The chemical problem at this site was how to cover aromatic and aliphatic side chains while also accommodating the acidic groups and exposed backbone around them. The target was a putative PIN family toxin from a Kroppenstedtia eburnea toxin-antitoxin system, possibly a single domain of it, and the binder was a nanobody. Nothing here was measured: all structures and binding effects were computational predictions.

Target sequence: MSENQFRVLVDTSALISAMLFRGESRKFLETILEKHRLVLSTFIISETSRVVAKKFPDQLGFWDRQLSQMSFELVYTPEDFSQLDLPQIRDENDLPILASAVISQPDLIVTGDKDFKSPEIQEYFAIYTPGEFLRFFESEE

Starting nanobody: QVQLQESGGGLVQPGGSLRLSCAASGTIGYKSNLGWYRQAPGKERELVASILGDIMPNYAESVEGRFTISRDNVKNTLYLQMNSLKPEDTAMYYCRDSRTGSWGQGTQVTVSS

A model of the two together, with the target as the first chain:
């Protein structure tokens, strides 16, 4: 069991989708919580909470309760990451996610963002979509 | 430090098959992200396929459906099965362990009539 337990960093949009919506999006998060180790950064928590407050305000209470009930490894993302050696990424708004990954050193990143599938980023990190994660990490469901 | 050695390259006709091997000098952990890269003359090195652990592969679009990456944890060996080979697959092929940043020396694959 421990040999197959991965530390999995989940980006902001994938986390929001998994926690607020049902179906396949939720299933990948449940697999991480049950069989692996969820990694979140202070940036990811604050950014997801900000987006939920802005775009889904009637679900903010539910969001806060779900976060408080989840078990995860929390890592600190500094506000200034200019000293970090980060891979190139097209959308600079994704830089804090990359910084979170460089600091936390996860075994893989789950994201639906195609910008993370670039050659530059894949040299540093294993990148999978929620659907890809489900297909490969759920062997008997 | 793990050392990597590629083998299995050669000359093959279009439509043919080759199987590349990458032998590691030490134990490869289940959390290793191992990959095959290739570099054609005058081009930059590109990712061909990678595998996290022994169950989760990832492929470049140009090789999906034709190439299969796998590993044998008993032999500490990474494989690339290459089917339906095309002239554009001609390149030096390298294996890499992304955790250590280690590269092999490469094995040449040439697809020509």
């Amino acid at each position: 069991m421990s040999e197959n337990q991965f530390r999995v960093l989940v980006d902001t949009s994938a986390l929001i989708s998994a926690m607020l919506f049902r179906g396949e999006s939720r299933k990948f998060l449940e697999t991480i919580l049950e069989k692996h180790r969820l990694v979140l950064s202070t940036f990811i928590i604050s950014e997801t909470s900000r987006v939920v407050a802005k775009k889904f305000p009637d679900q903010l209470g539910f969001w806060d309760r779900q976060l408080s009930q989840m078990s995860f490894e929390l890592v600190y993302t500094p506000e200034d990451f200019s000293q970090l050696d980060l891979p190139q990424i097209r959308d600079e708004n994704d830089l804090p996610i990359l910084a979170s990954a460089v600091i936390s050193q996860p075994d893989l990143i789950v994201t639906g963002d195609k910008d993370f599938k670039s050659p530059e980023i894949q040299e540093y990190f294993a990148i999978y979509t929620p659907g890809e994660f489900l297909r490969f990490f759920e062997s008997e469901e | 430090q793990v050392q990597l050695q590629e083998s299995g390259g050669g000359l093959v006709q279009p439509g043919g098959s080759l199987r590349l091997s990458c032998a590691a000098s030490g134990t490869i952990g289940y959390k290793s992200n191992l990959g095959w890269y290739r570099q054609a003359p005058g081009k930059e090195r590109e990712l061909v396929a990678s595998i996290l652990g022994d169950i989760m592969p990832n492929y470049a679009e140009s090789v999906e459906g034709r190439f299969t990456i796998s590993r044998d944890n008993v032999k500490n060996t990474l494989y690339l099965q290459m089917n339906s080979l095309k002239p554009e697959d001609t390149a030096m092929y390298y294996c890499r362990d992304s955790r250590t940043g280690s590269w092999g020396q490469g094995t040449q694959v040439t697809v020509s009539s």

Numbering runs sequentially along each chain, without an antibody scheme. Each design was built on, and compared with, the best so far, called the parent sequence.

## Design 1: M56L

Binder M56, in CDR2, lay against target Y128, F133, F136 and F137, and its backbone hydrogen bonded to Y128. The predicted outcome of M56L was a less stable complex. No reliable pose emerged, so one can only infer that branched leucine fitted these rings less well than flexible methionine.

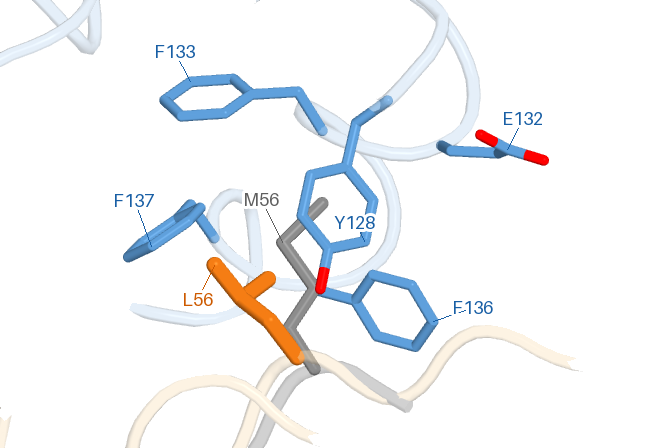
M56L near target Y128, F133, F136 and F137, with the old side chain gray, the new one orange and target residues blue. Only one of the repeated predictions is pictured each time, with dashes for its possible hydrogen bonds; the description keeps to bonds found in a majority of the models.

## Design 2: M56F

M56F put a ring in place of the methionine that touched this aromatic cluster. Predicted binding went down. The binding mode was again uncertain; a rigid ring may have been unable to follow methionine's path.

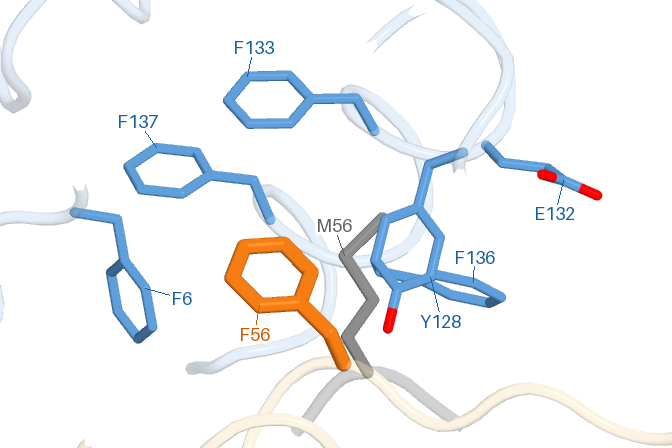
M56F beside target F6, Y128, F133, F136 and F137.

## Design 3: K31T

Binder K31, in CDR1, rested on target F6 and D107 and formed a salt bridge with the latter. As a result of K31T, predicted affinity decreased. The model gave no trustworthy placement, but short, neutral threonine could not supply lysine's reach or charge, which probably mattered.

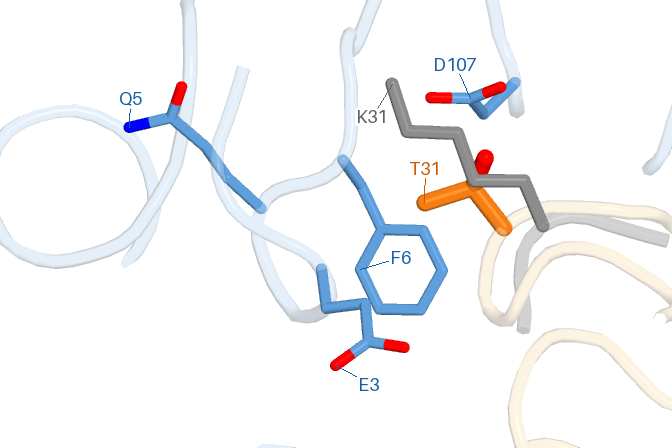
K31T with target E3, Q5, F6 and D107.

## Design 4: M56V

M56V shortened the side chain lying on target Y128, F133, F136 and F137. The replacement destabilized the modelled complex and left its geometry unresolved. Since leucine, phenylalanine and valine are all nonpolar, methionine's long, unbranched shape seemed to count for more than hydrophobicity alone.

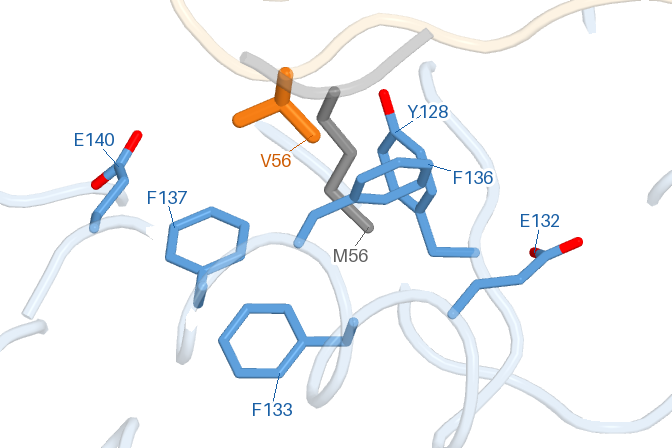
M56V near target Y128, F133, F136 and F137.

## Design 5: I55F

Binder I55, in CDR2, only grazed target F136. With I55F, predicted binding went up. The new ring met target F136, F137 and E140, probably covering surface that isoleucine could not reach. Binder N58 also gained hydrogen bonds to target K117 and the I127 backbone. This became the parent sequence.

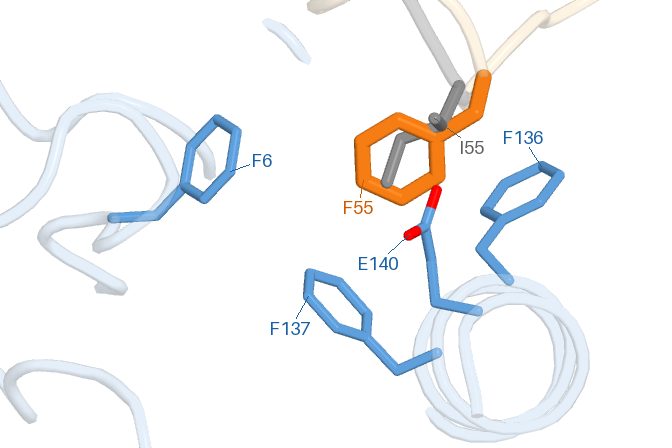
I55F with target F6, F136, F137 and E140.

## Design 6: N33L

Binder N33, in CDR1, sat against target A126. Following N33L, computed affinity increased. Leucine touched both F125 and A126 on the target, plausibly suiting that nonpolar spot better than an amide. Binder S98 gained a hydrogen bond to the target E123 backbone, while binder N58 lost its bond to target K117. N33L was carried forward.

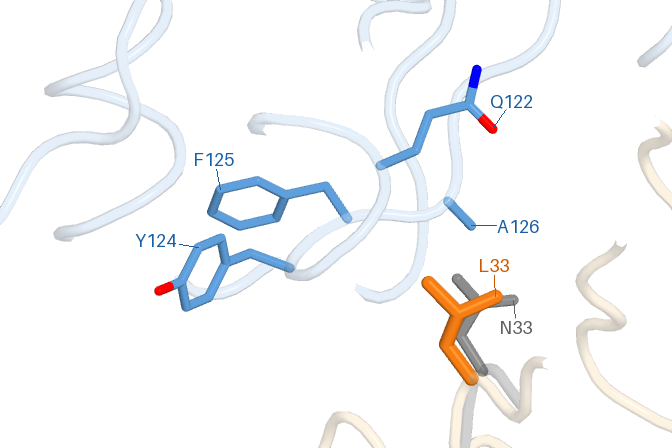
N33L beside target Y124, F125 and A126.

## Design 7: F55N+R96L

Binder F55 covered target F136 and F137, while binder R96, in CDR3, held target E123 through packing, a salt bridge and a hydrogen bond to its backbone. The predicted outcome of F55N+R96L was a greatly destabilized complex. No dependable pose was found. The pair removed both an aromatic ring and a positive charge, and their effects could not be separated.

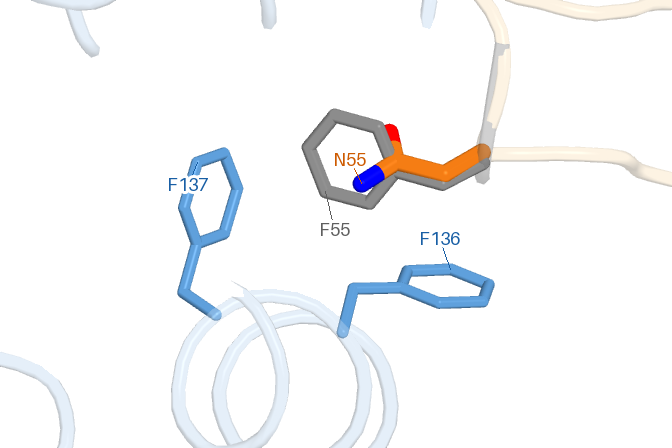
F55N near target F136 and F137, with the variant laid onto the earlier design's pose.

## Design 8: L52P

Binder L52, in CDR2, nestled against target F6, L108, A126 and Y128. With L52P, predicted binding fell sharply. Proline kept these contacts except F6. Binder F55 gained target L108, Y128 and F133, but binder M56 lost target F6 and F137, and binder P57 lost target F136. Proline's constrained backbone had probably rearranged the loop.

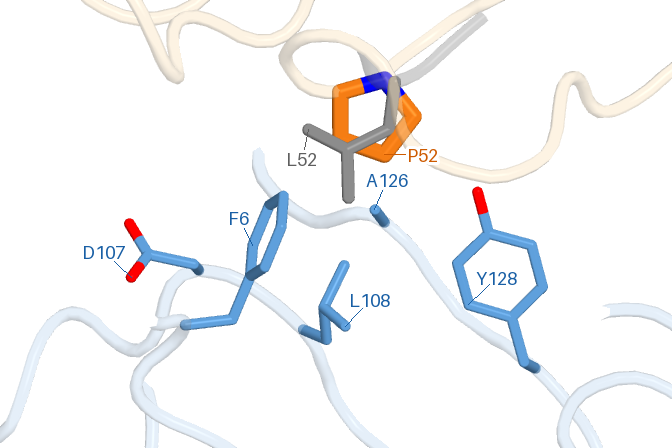
L52P among target F6, L108, A126 and Y128.

## Design 9: Y30S

Binder Y30, in CDR1, leaned on target F6. As a result of Y30S, expected affinity decreased. Serine made no lasting target contact, and a new hydrogen bond from binder N58 to target Q122 apparently did not make up for the missing ring.

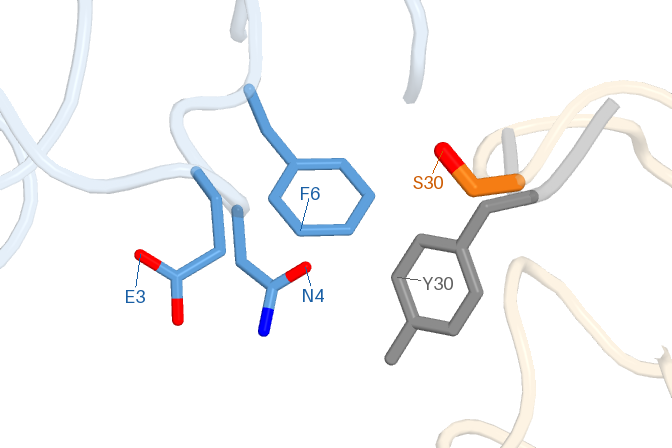
Y30S near target E3, N4 and F6.

## Design 10: N58Y

Binder N58, in CDR2, lightly brushed target K117, Q122, I127 and Y128. N58Y strongly destabilized the modelled complex. Tyrosine lay on target Q122, and binder L47 and M56 picked up target E123 and E132, respectively. However, binder M56 lost target F6 and F137, and binder P57 lost target F136, suggesting that the added bulk shifted CDR2 on the aromatic patch.

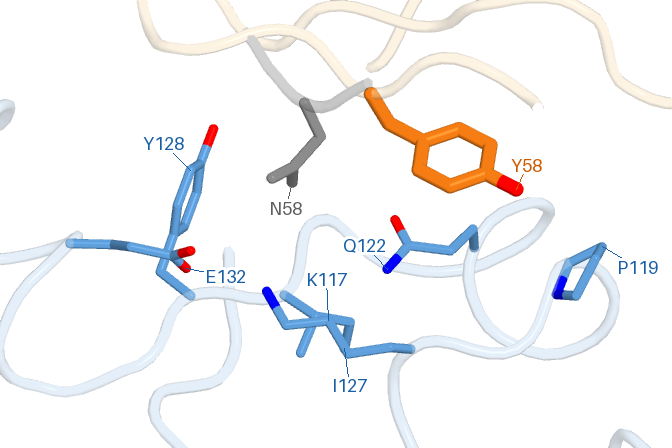
N58Y with target K117, Q122, I127 and Y128.

## Design 11: S98A+T100S

In CDR3, binder S98 hydrogen bonded to the target E123 backbone, while binder T100 had no persistent contact. With S98A+T100S, predicted binding went up. A98 only skimmed target E123 and Y124, and S100 stayed clear of the target. These contacts did not explain the gain, and neither replacement could be credited alone. Both joined the parent sequence.

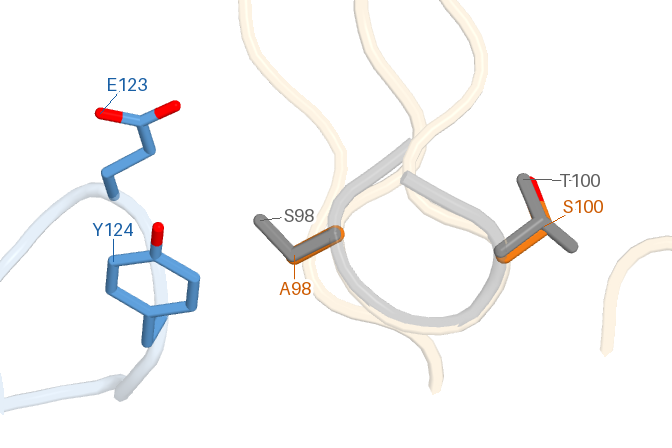
S98A+T100S near target E123 and Y124.

## Design 12: G53A

Binder G53, in CDR2, had no regular contact with the target. As a result of G53A, predicted affinity increased. The methyl group just reached target F6; binder K31 gained target E3, and binder F55 lost target E140. Alanine may have steadied the loop while remaining compatible with its shape. It was kept.

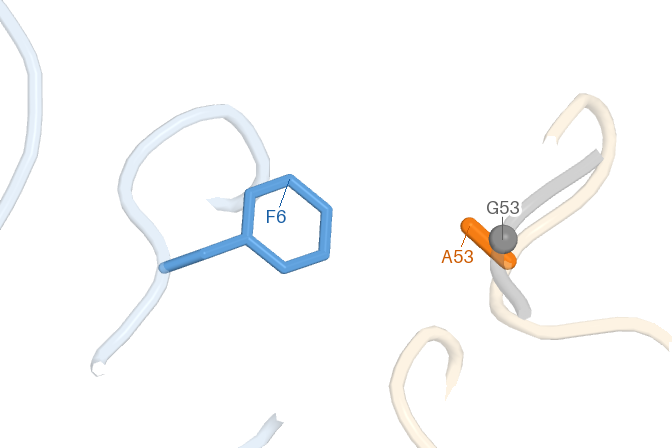
G53A beside target F6.

## Design 13: L52Y+F55M

Binder L52 touched target F6, L108, A126 and Y128, and binder F55 touched target F6, F136 and F137. The computed outcome of L52Y+F55M was a far less stable complex. Y52 gained packing and a hydrogen bond with target D107 but lost Y128, while M55 lost target F136. Binder K31 stopped packing against target D107. Crowding at that aspartate or poorer aromatic coverage could have been responsible.

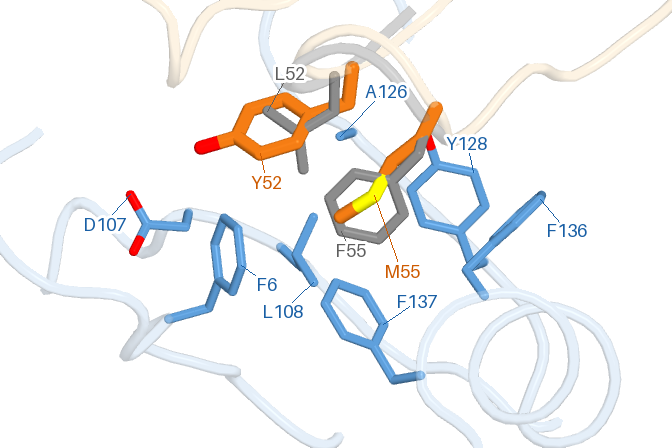
L52Y+F55M with target F6, D107, L108, Y128, F136 and F137.

## Design 14: F55L

F55L swapped the ring resting on target F6, F136 and F137 for an aliphatic side chain. Predicted binding dropped steeply. Leucine still reached those residues, but binder K31, L52 and M56 lost target E3, Y128 and F6, respectively. The broad, flat ring had probably helped seat the surrounding interface.

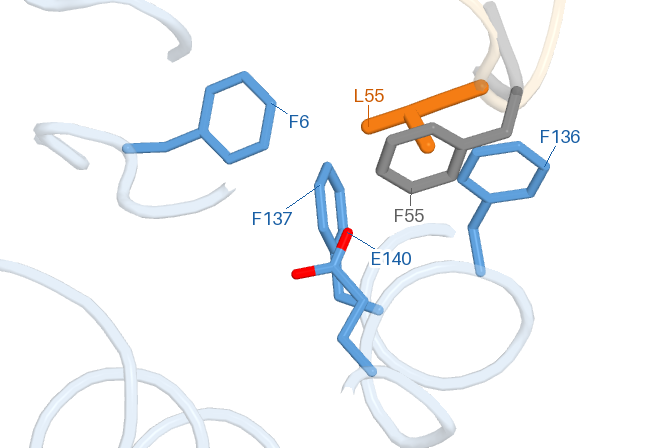
F55L against target F6, F136 and F137.

## Design 15: G29Y

Binder G29, in CDR1, made no sustained target contact. After G29Y, predicted affinity roughly held. Tyrosine did not engage the target either, which likely explained the indifference. The parent sequence kept glycine.

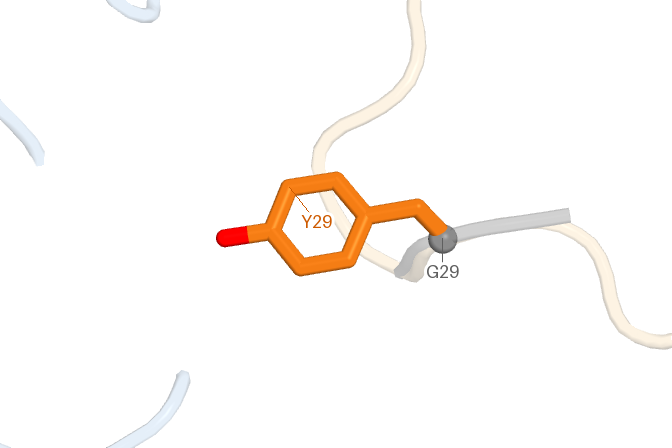
G29Y, with no target residue close enough to be drawn.

## Design 16: A53P

Binder A53 made glancing contact with target F6. The predicted outcome of A53P was a severely destabilized complex. No convincing pose remained. Proline lacks a backbone NH and restricts geometry much more than alanine, so it may have distorted CDR2.

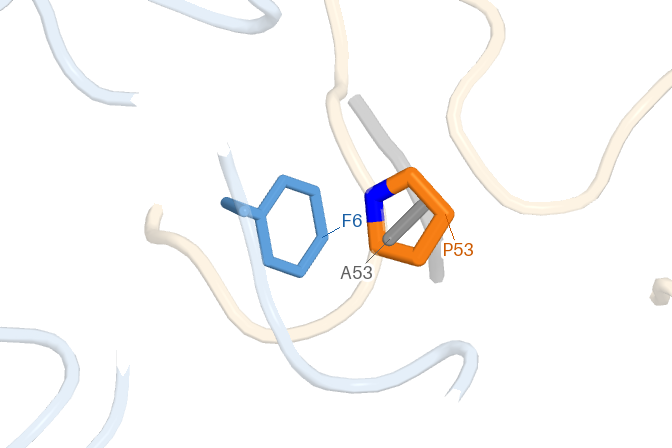
A53P near target F6.

## What the predictions favored

The best design carried N33L+G53A+I55F+S98A+T100S. It was predicted to bind far better than the start, with a confidently modelled interface.

Final nanobody: QVQLQESGGGLVQPGGSLRLSCAASGTIGYKSLLGWYRQAPGKERELVASILADFMPNYAESVEGRFTISRDNVKNTLYLQMNSLKPEDTAMYYCRDARSGSWGQGTQVTVSS

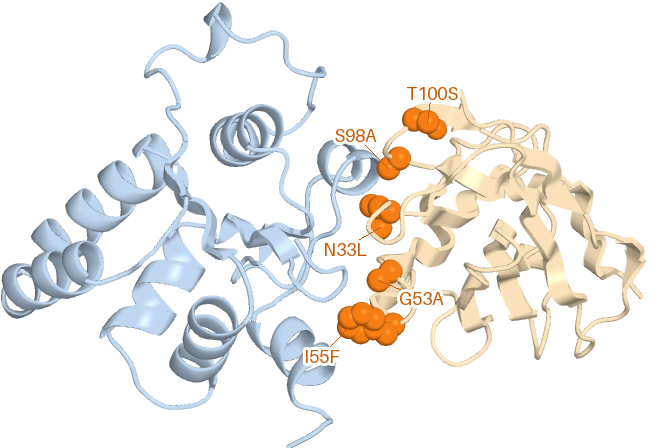
The whole final complex, with the target pale blue, the binder pale orange and side chains that differ from the start as orange spheres.

The predictions favored a closely fitted, nonpolar CDR2 over target F6, L108, Y128, F136 and F137. That meant leucine at binder position 52, small alanine at 53, an aromatic ring at 55 and flexible methionine at 56, with the untested P57 resting on target F136. In CDR1, they favored leucine at 33 for target F125 and A126, and tyrosine over serine at 30, which finally lay against target E3.

Positive charges met the acidic residues: binder K31 paired with target D107, and binder R96 with target E123, although R96 was never replaced alone. In CDR3, A98, which settled against target Y124, was favored together with S100.

The changes to avoid, by these predictions, were proline at binder 52 or 53, leucine at 55, branched or aromatic side chains at 56, a bulky ring at 58 and loss of the long, charged lysine at 31.